Reading a Mixed Surface: A Nanobody Against a Bacterial Monooxygenase

The target is an antibiotic biosynthesis monooxygenase from Alphaproteobacteria, and the sequence below may be just one domain of it. The site poses a mixed chemical problem. Its middle is greasy, lined by the target's Val9, Leu71, Leu81, Ile84 and Leu91, with Ala68 and Ala69 on a nearby helix. Around this lie charges of both signs: acidic Glu14 and Asp82, basic Lys73 and Arg78. A binder has to cover the oily part while placing its own charges beside the right partners.

The binder is a nanobody, which reaches the target mainly through its three CDR loops, with some help from the framework. Everything said here about binding is a computer prediction, structures and outcomes alike; none of it has been measured in a laboratory. Residues are numbered sequentially along each chain as shown, not by an antibody scheme.

Target sequence: MTAHIIETVTFRLEDGVSKQRFLETVAASTEFIKNRPGFIARRLSCGEDGTWVEHIEWATLEAAQSAAAALPKTESVRPFLDCINGPSAVLRHSVLAVSA

Starting nanobody, the first template: QVQLAETGGGLVQPGGARTLSCAASESSLRIYGMGWYRQAPGKPRELVAEISLLGATFYGDSLKGRFTISRDNAANTVNLQMNNLAPEDTALYYCNALIRKGGKLRDYWGQGTQVTVSS

Backbone model:
């Protein structure tokens, strides 16, 4: 029995980046993430205050960490990363305890 | 030119603690990752800790738990908290940042700050 890992990232967009412009960049990030070993599921949401939440389920912590290491070096996702205000980003990994 | 300024090095007793800090010289830089490497005499440079643009952290083997990387609200500054230091941790500690400048993604390095753990 393998405990899956939940990766959450909360972040805000850079000044001047619209929701529509950001969503145009998300497609390339989806292609990158879904093709990583150990990927299970991704949900990306936005609150009324402009705070985005990235929720990714991974088979193992090693899979999550490998993808995170590769992400900044993957040219196809650079527009996605450039939309994100880095200082606002908070990432956490946790062990999936309940799924319903 | 990008400059990385390390502070916090010095002499420390075994079992002691130290915080290293690193700041990038220009606040307008696009920093994709920032962290620390170390090099002991006669050994290759090795990863100590790194934190990415989105907040992912990476540690050298067996260092997690003793060493903690964090960043201030400004992404241009990172701190390394080192606890329970041992003589084996004696090394020159280099700040590193992964920066895209002029369309190129490159690693930048500080001059290094010495941490010496006396036996």
């Amino acid at each position: 029995m393998t405990a899956h890992i939940i990766e959450t990232v909360t972040f805000r967009l850079e000044d001047g980046v619209s929701k529509q412009r950001f969503l145009e960049t998300v497609a390339a990030s989806t292609e990158f993430i879904k093709n990583r070993p150990g990927f299970i599921a991704r949900r990306l949401s936005c609150g009324e205050d402009g705070t985005w939440v990235e929720h990714i389920e991974w088979a193992t912590l090693e899979a999550a960490q490998s993808a995170a290491a590769a992400l900044p070096k993957t040219e196809s996702v650079r527009p996605f990363l450039d939309c994100i205000n880095g200082p606002s980003a908070v990432l956490r990994h946790s062990v999936l305890a309940v799924s319903a | 030119q990008v400059q990385l300024a390390e502070t916090g090095g010095g002499l420390v007793q075994p079992g002691g603690a130290r915080t290293l800090s690193c700041a990038a010289s220009e606040s307008s830089l696009r920093i994709y990752g920032m962290g620390w490497y170390r090099q002991a005499p006669g050994k290759p440079r090795e990863l100590v800790a790194e934190i990415s643009l989105l907040g992912a952290t990476f540690y050298g083997d067996s260092l997690k738990g003793r060493f903690t990387i964090s960043r201030d609200n400004a992404a241009n500054t990172v701190n390394l908290q080192m606890n329970n230091l041992a003589p084996e941790d004696t090394a020159l500690y280099y700040c590193n940042a992964l920066i895209r400048k002029g369309g190129k993604l490159r690693d930048y390095w500080g001059q290094g700050t010495q941490v010496t753990v006396s036996s």

1. Problem: Does Leu54Ile, in CDR2 of the binder, improve affinity for the target? Solution: No, predicted affinity drops, and the template stays as it was. Leu54 rests against the target's Leu81 and Ile84, whereas Ile54 turns to Val9 and Leu91. The two side chains are equally greasy and equal in size, so the likely issue is shape: isoleucine branches closer to the backbone.

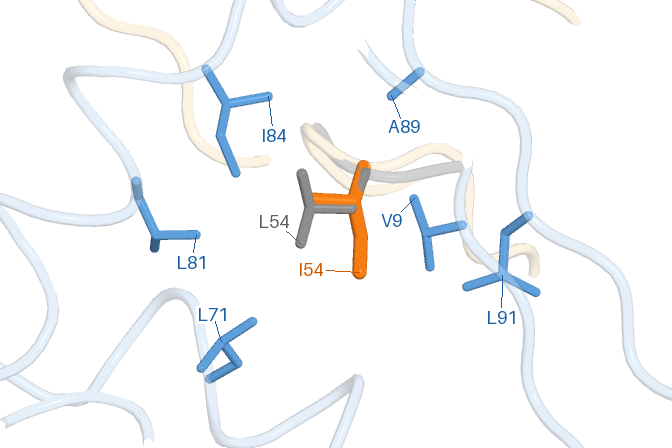
Leu54Ile on the binder, with the old side chain in gray, the new one in orange and the target's Val9, Leu71, Leu81, Ile84, Ala89 and Leu91 in blue. Throughout, dashed lines are the polar contacts of just the one model drawn; the description keeps to bonds found in a majority of the models.

2. Problem: Would the Leu53Phe variant, also changed in CDR2, bind the target more weakly than the template, or more strongly? Solution: Much more weakly, by prediction, so the template is kept. Leu53 touches Leu81 and Gly86. Phe53 keeps both and adds Ile84, but the whole binder shifts: Arg30 loses its hydrogen bond to the backbone of Ile84, Leu54 leaves Leu81, and Phe58 leaves Gln65. The larger ring probably gains its contact at its neighbors' expense.

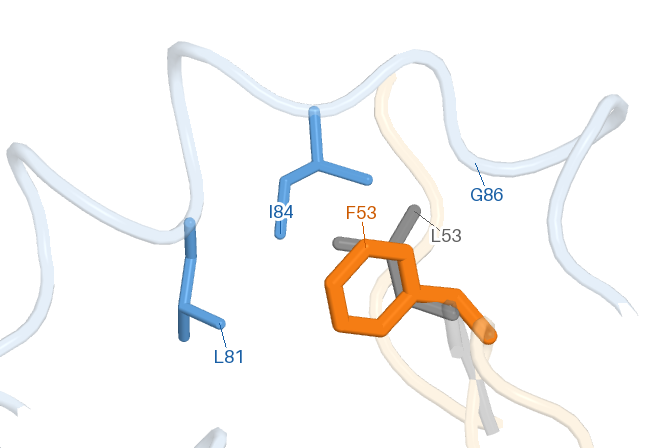
Leu53Phe on the binder, beside the target's Leu81, Ile84 and Gly86.

3. Problem: Would Tyr32Trp, in CDR1, be a step backward for this binder? Solution: Yes, a large one in the predictions, and the template is unchanged. Tyr32 lies against Pro72 and Leu81 and hydrogen-bonds to Asp82. With Trp32 the model no longer settles on a trustworthy binding arrangement, so its new contacts can't be read. Tryptophan is bulkier and lacks tyrosine's hydroxyl; either difference may matter.

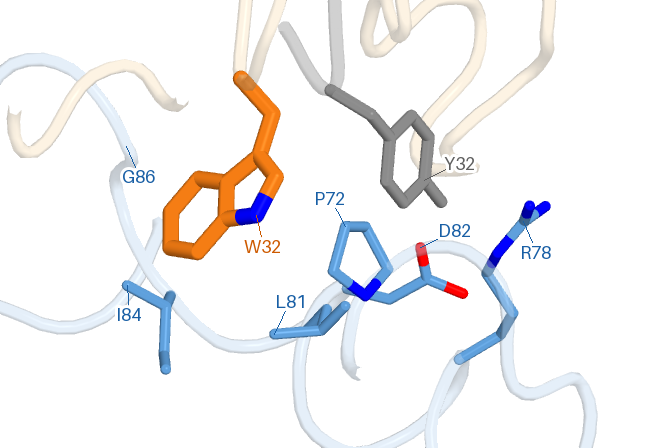
Tyr32Trp on the binder, with the target's Pro72, Arg78, Leu81, Asp82, Ile84 and Gly86.

4. Problem: Can Phe58Tyr, at the far end of CDR2, raise the binder's affinity? Solution: No, predicted affinity falls sharply, and the template carries on. Phe58 covers Gln65, Ala68 and Ala69 on the target's helix; Tyr58 holds only Gln65. Leu105, over in CDR3, also loses its contact with Lys73. The one added hydroxyl is polar, and it probably sits poorly beside two alanines.

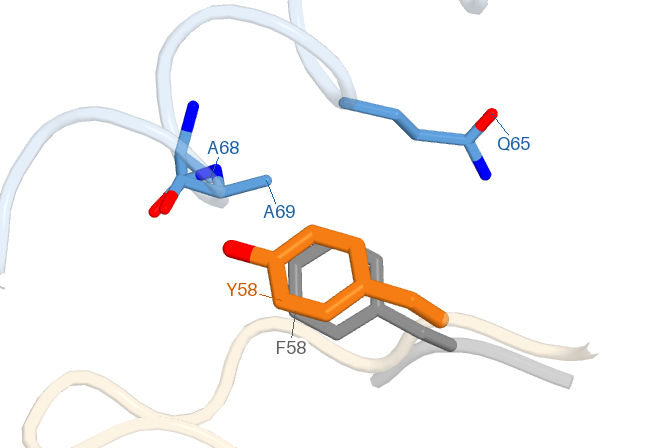
Phe58Tyr on the binder, next to the target's Gln65, Ala68 and Ala69.

5. Problem: Is the Leu54Val variant likely to bind more weakly than the template, or more strongly? Solution: Far more weakly, the model expects, so Leu54 remains. The leucine's contacts with Leu81 and Ile84 give way to no dependable arrangement at all. Valine is just as nonpolar but shorter, so it may not reach far enough into the greasy patch.

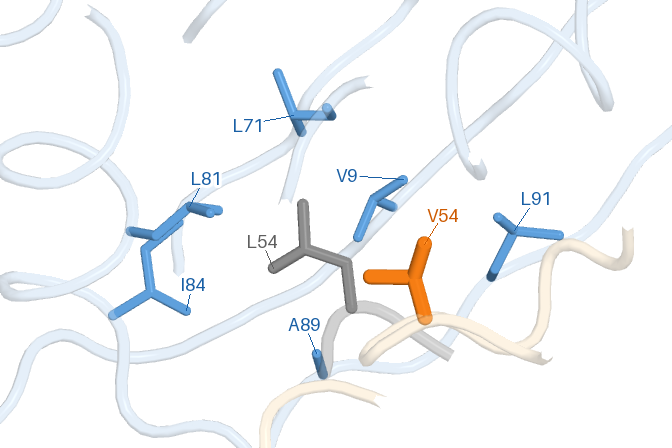
Leu54Val on the binder, with the target's Val9, Leu71, Leu81, Ile84, Ala89 and Leu91.

6. Problem: Is Arg30Met, in CDR1, a backward step? Solution: Yes, predicted binding worsens, and the template holds. Arg30 makes salt bridges with Glu14 and Asp82 and hydrogen-bonds to the backbone of Leu81, Asp82 and Ile84. Met30 keeps only its packing against Asp82, and Leu105 again drops Lys73. Methionine has no charge to offer two acids, which is the simplest reading of the loss.

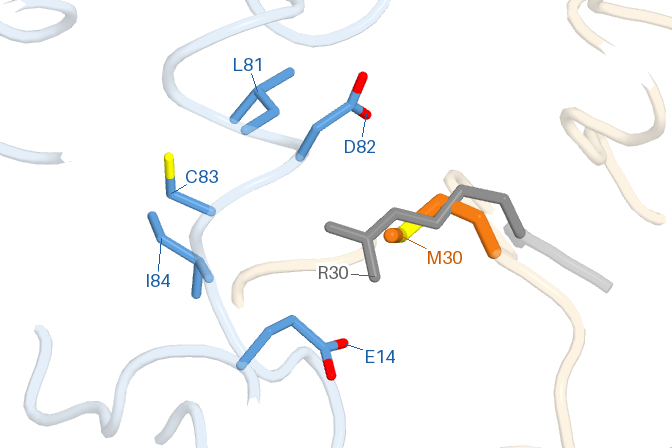
Arg30Met on the binder, with the target's Glu14, Leu81, Asp82, Cys83 and Ile84.

7. Problem: What does Leu54Phe do for affinity: does it improve? Solution: No, it is predicted to drop by a wide margin, and the template stays put. Leu54 sits on Leu81 and Ile84, but with Phe54 the model finds no binding arrangement it can trust. Phenylalanine is greasy too, so polarity isn't the trouble; its size is the likelier suspect.

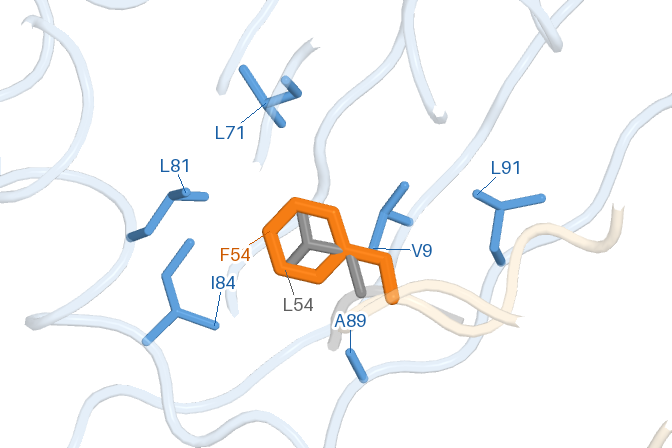
Leu54Phe on the binder, among the target's Val9, Leu71, Leu81, Ile84, Ala89 and Leu91.

8. Problem: Would the Leu98Asp variant, changed in CDR3, bind more weakly than the template, or more strongly? Solution: Probably neither; the two are predicted to be roughly equal, and the template is retained. Leu98 only grazes Lys73, and Asp98 makes no lasting contact. Meanwhile the binder's Arg100 gains a salt bridge with Asp82. Leu98 seems to contribute little, so there is little to lose.

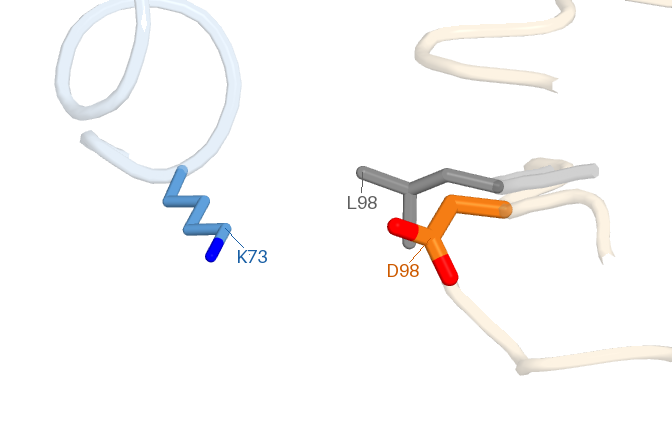
Leu98Asp on the binder, near the target's Lys73.

9. Problem: Would Leu54Asn set this binder back? Solution: Yes, severely, according to the prediction, so the leucine is kept. Its contacts with Leu81 and Ile84 are replaced by no reliable arrangement. Asparagine is polar, and a polar group facing a greasy patch gives up its hydrogen bonds to water with no obvious replacement.

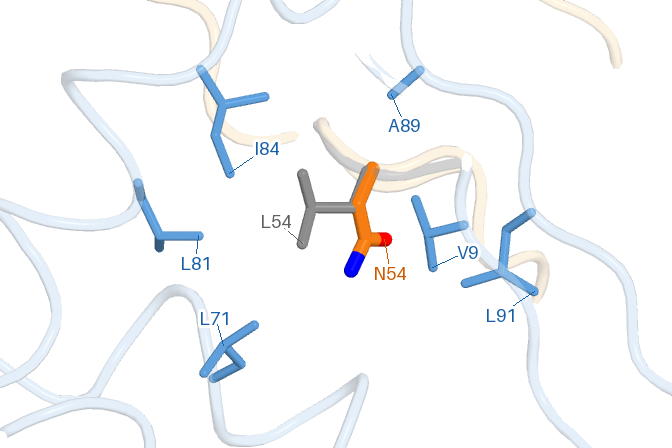
Leu54Asn on the binder, laid onto the earlier design's pose, with the target's Val9, Leu71, Leu81, Ile84, Ala89 and Leu91.

10. Problem: Does Ala56Val, in CDR2, strengthen the binder's hold on the target? Solution: No, predicted affinity falls a long way, and the template is untouched. Ala56 makes only light contact with Ala68 and Leu91, yet Val56 leaves the model without a credible arrangement. Valine is bulkier than alanine, so a likely reason is that the loop has little spare room here.

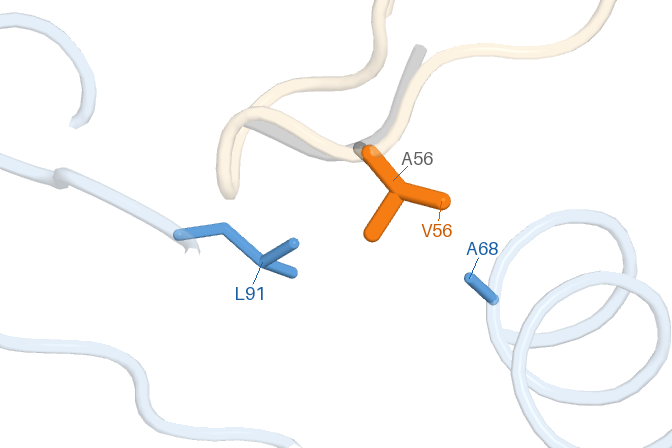
Ala56Val on the binder, facing the target's Ala68 and Leu91.

11. Problem: Next door in CDR2, is the Gly55Tyr variant expected to bind more weakly than the template, or more strongly? Solution: Much more weakly, in the model's view, and Gly55 stays. The glycine merely brushes Leu91; with Tyr55 no clear binding arrangement emerges. Going from no side chain to a large aromatic one is a drastic change in size, and crowding is the plausible cause.

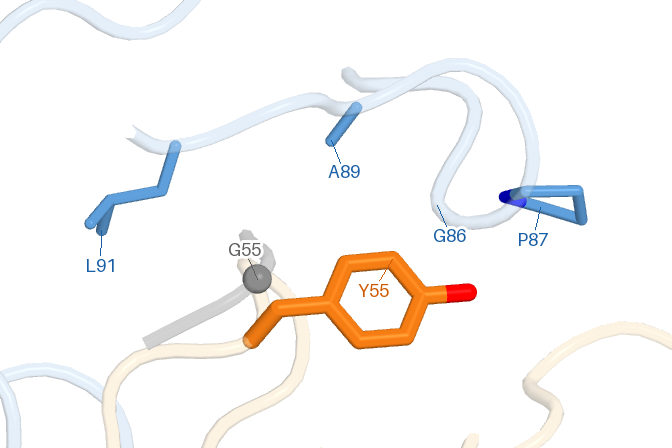
Gly55Tyr on the binder, with the target's Gly86, Pro87, Ala89 and Leu91.

12. Problem: Would Tyr32Arg in CDR1 be a step backward? Solution: Yes, binding is predicted to worsen, and the template remains. Tyr32 gives up its packing on Pro72 and Leu81, and Arg32 forms a salt bridge with Asp82 instead. But the binder's Arg30 then loses its salt bridge with Glu14, its packing on Asp82 and its hydrogen bond to the backbone of Ile84. Two nearby positive charges probably get in each other's way.

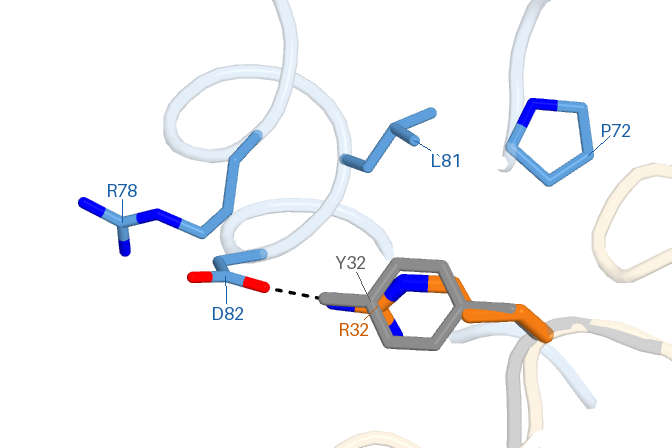
Tyr32Arg on the binder, with the target's Pro72, Arg78, Leu81 and Asp82.

13. Problem: Does Arg30Lys, also in CDR1, improve affinity? Solution: Yes, predicted affinity improves, and Lys30 joins the template. It keeps the salt bridge with Glu14 and the hydrogen bonds to the backbone of Leu81, Asp82 and Ile84, but gives up the salt bridge with Asp82. Arg100 now makes that one. Leu53 trades Leu81 for Ile84, Tyr32 gains Arg78, and Leu105 loses Lys73. Sharing the acids between two basic residues may help, though Arg100 gained the same bridge in round 8 with no net benefit.

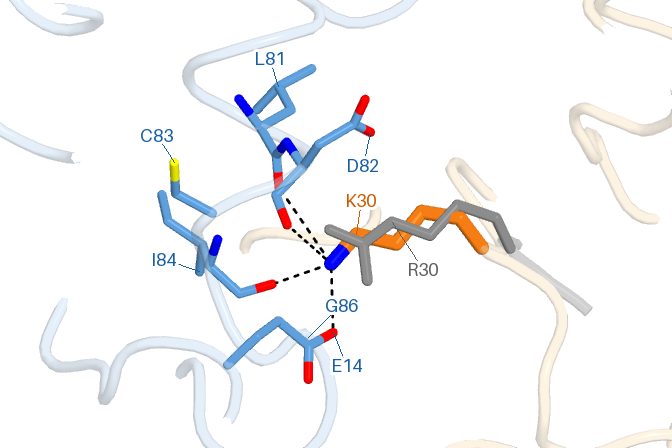
Arg30Lys on the binder, with the target's Glu14, Leu81, Asp82, Cys83, Ile84 and Gly86.

14. Problem: With Lys30 in the template, would a Leu54Asn variant bind more weakly, or more strongly? Solution: Far more weakly, by prediction, so the Lys30 template goes forward alone. Leu54 still rests on Leu81 and Ile84, and Asn54 still yields no arrangement worth trusting. The new neighbor in CDR1 doesn't change the likely explanation: a polar side chain is a poor match for this greasy spot.

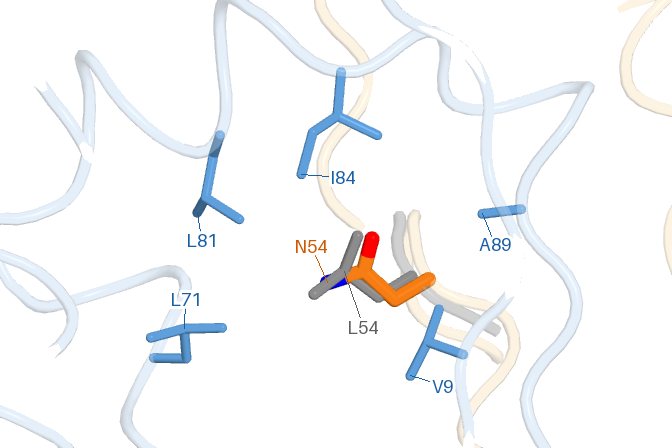
Leu54Asn on the Lys30 binder, laid onto the earlier design's pose, with the target's Val9, Leu71, Leu81, Ile84 and Ala89.

15. Problem: Would Arg100Lys, in CDR3, be a step backward? Solution: No, a step forward in the predictions, and Lys100 enters the template beside Lys30. Arg100 has a salt bridge with Asp82 but also sits close to Arg78, a charge of the same sign. Lys100 keeps the bridge without that close approach. Less repulsion is a reasonable explanation for the gain.

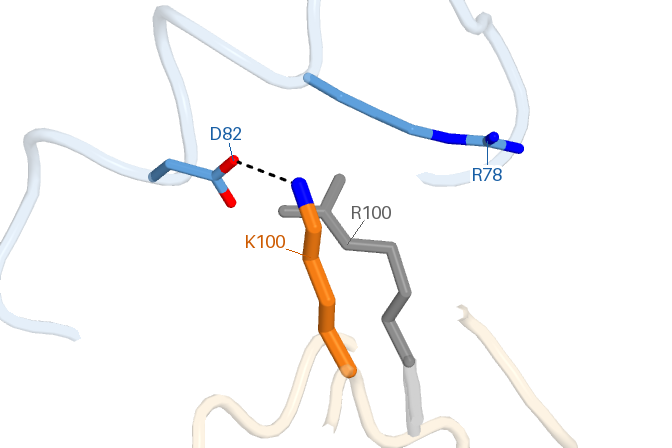
Arg100Lys on the binder, between the target's Arg78 and Asp82.

16. Problem: On this updated template, does Leu54Phe improve affinity? Solution: No, a large drop is predicted, and Leu54 is kept. This time the contacts are visible: Phe54 touches Leu81 and Ile84 as leucine does, and adds Val9 and Leu71, while Lys100 packs against Asp82. More contact comes with a worse prediction, so the bulky ring may be crowded rather than well seated.

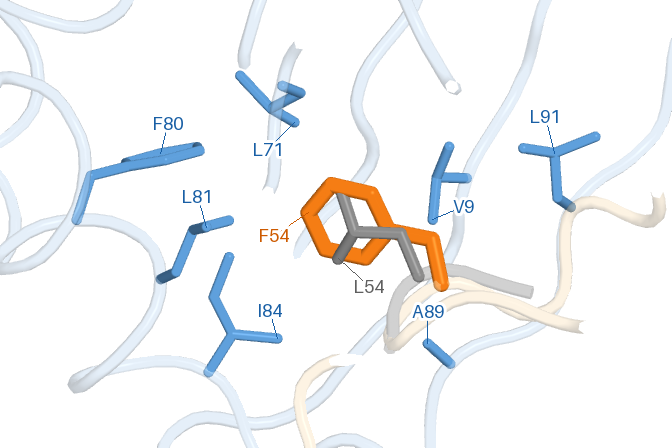
Leu54Phe on the binder, with the target's Val9, Leu71, Phe80, Leu81, Ile84, Ala89 and Leu91.

17. Problem: Would a Leu105Val variant, changed late in CDR3, bind more weakly than the template, or more strongly? Solution: More strongly, the model predicts, and Val105 is carried forward with Lys30 and Lys100. Both side chains pack on Arg78, and the only listed loss is Tyr32's contact with Pro72. These contacts don't explain the gain. At most, they suggest that the shorter side chain is long enough here.

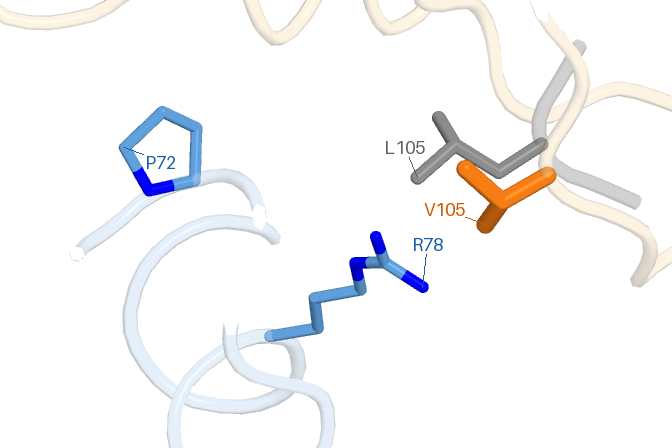
Leu105Val on the binder, with the target's Pro72 and Arg78.

18. Problem: Would Leu98Glu in CDR3 be a step backward? Solution: No, more like standing still; predicted binding is about the same, and the template keeps Leu98. The leucine just grazes Pro72 and Arg78, while Glu98 forms salt bridges with Lys73 and Arg78. Opposite charges do meet, yet no gain follows, and the contacts don't say why.

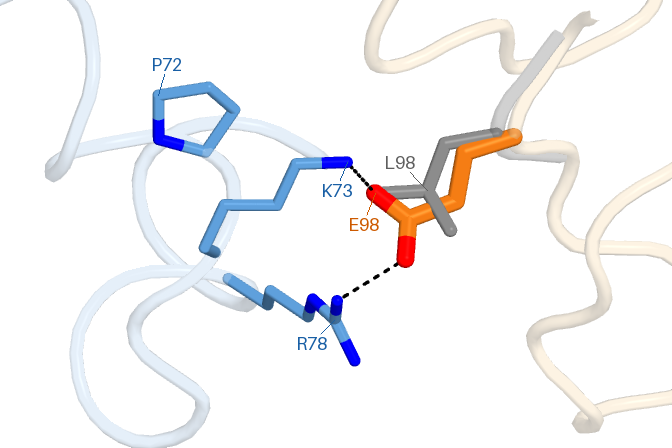
Leu98Glu on the binder, with the target's Pro72, Lys73 and Arg78.

19. Problem: Can Tyr32Val, in CDR1, improve affinity? Solution: No, predicted affinity drops heavily, and Tyr32 stays. The tyrosine packs on Arg78 and Leu81 and hydrogen-bonds to Asp82; Val32 touches only Pro72. Lys100 gains packing on Asp82, but Leu54 loses Val9. Valine has neither the ring nor the hydroxyl, so losing both kinds of contact is a fair explanation.

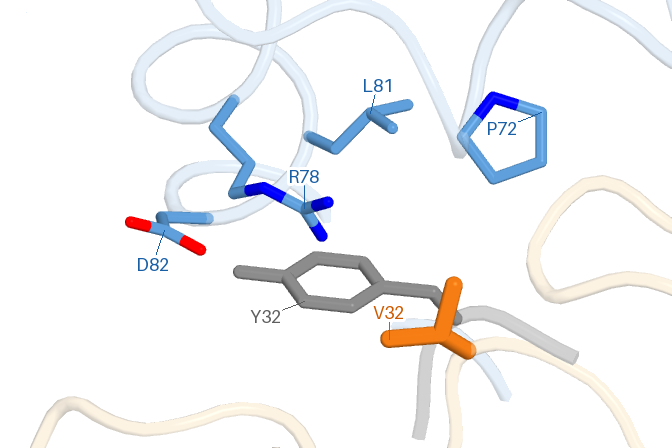
Tyr32Val on the binder, with the target's Pro72, Arg78, Leu81 and Asp82.

The best design overall is therefore the template from round 17, carrying Arg30Lys, Arg100Lys and Leu105Val. It is predicted to bind far better than the starting nanobody, and its modelled interface is a confident one.

Final nanobody: QVQLAETGGGLVQPGGARTLSCAASESSLKIYGMGWYRQAPGKPRELVAEISLLGATFYGDSLKGRFTISRDNAANTVNLQMNNLAPEDTALYYCNALIKKGGKVRDYWGQGTQVTVSS

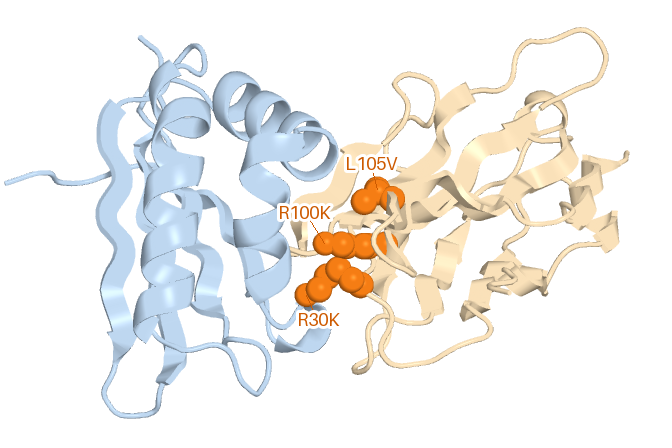
The whole final complex, with the target in pale blue, the binder in pale orange and the side chains that differ from the start shown as orange spheres.

What does this target want from a binder? For its greasy center, the predictions favor leucine at position 54: isoleucine, valine, phenylalanine and asparagine all fare worse, so being nonpolar is not enough, and size and shape appear to count too. Leucine also looks best at 53, though only phenylalanine was tried against it. Phe58 suits the two helix alanines, and even one added hydroxyl is predicted to be costly.

At the charged edge, the predictions favor a positive side chain at 30 to meet Glu14, with lysine ahead of arginine and uncharged methionine behind both. Lysine is also preferred at 100, where it pairs with Asp82 without crowding Arg78. Tyr32 combines ring packing with a hydrogen bond to Asp82, and tryptophan, arginine and valine all fall short of it. Valine at 105 is favored over leucine, for reasons the contacts leave open.

Some positions call for restraint. Gly55 and Ala56 barely meet the target, but the larger residues tried there are predicted to be very damaging, so small is the safer choice. Position 98 tolerates an acid without reward. Two framework residues were never varied: Arg71, which hydrogen-bonds to the backbone of Gly86 and Ala89, and Ala75, which packs on Pro87. Keeping them is sensible, but their importance is untested. Above all, avoid judging a mutation by added contacts alone: Phe53, Phe54 and Glu98 each gain some, and none is predicted to improve binding.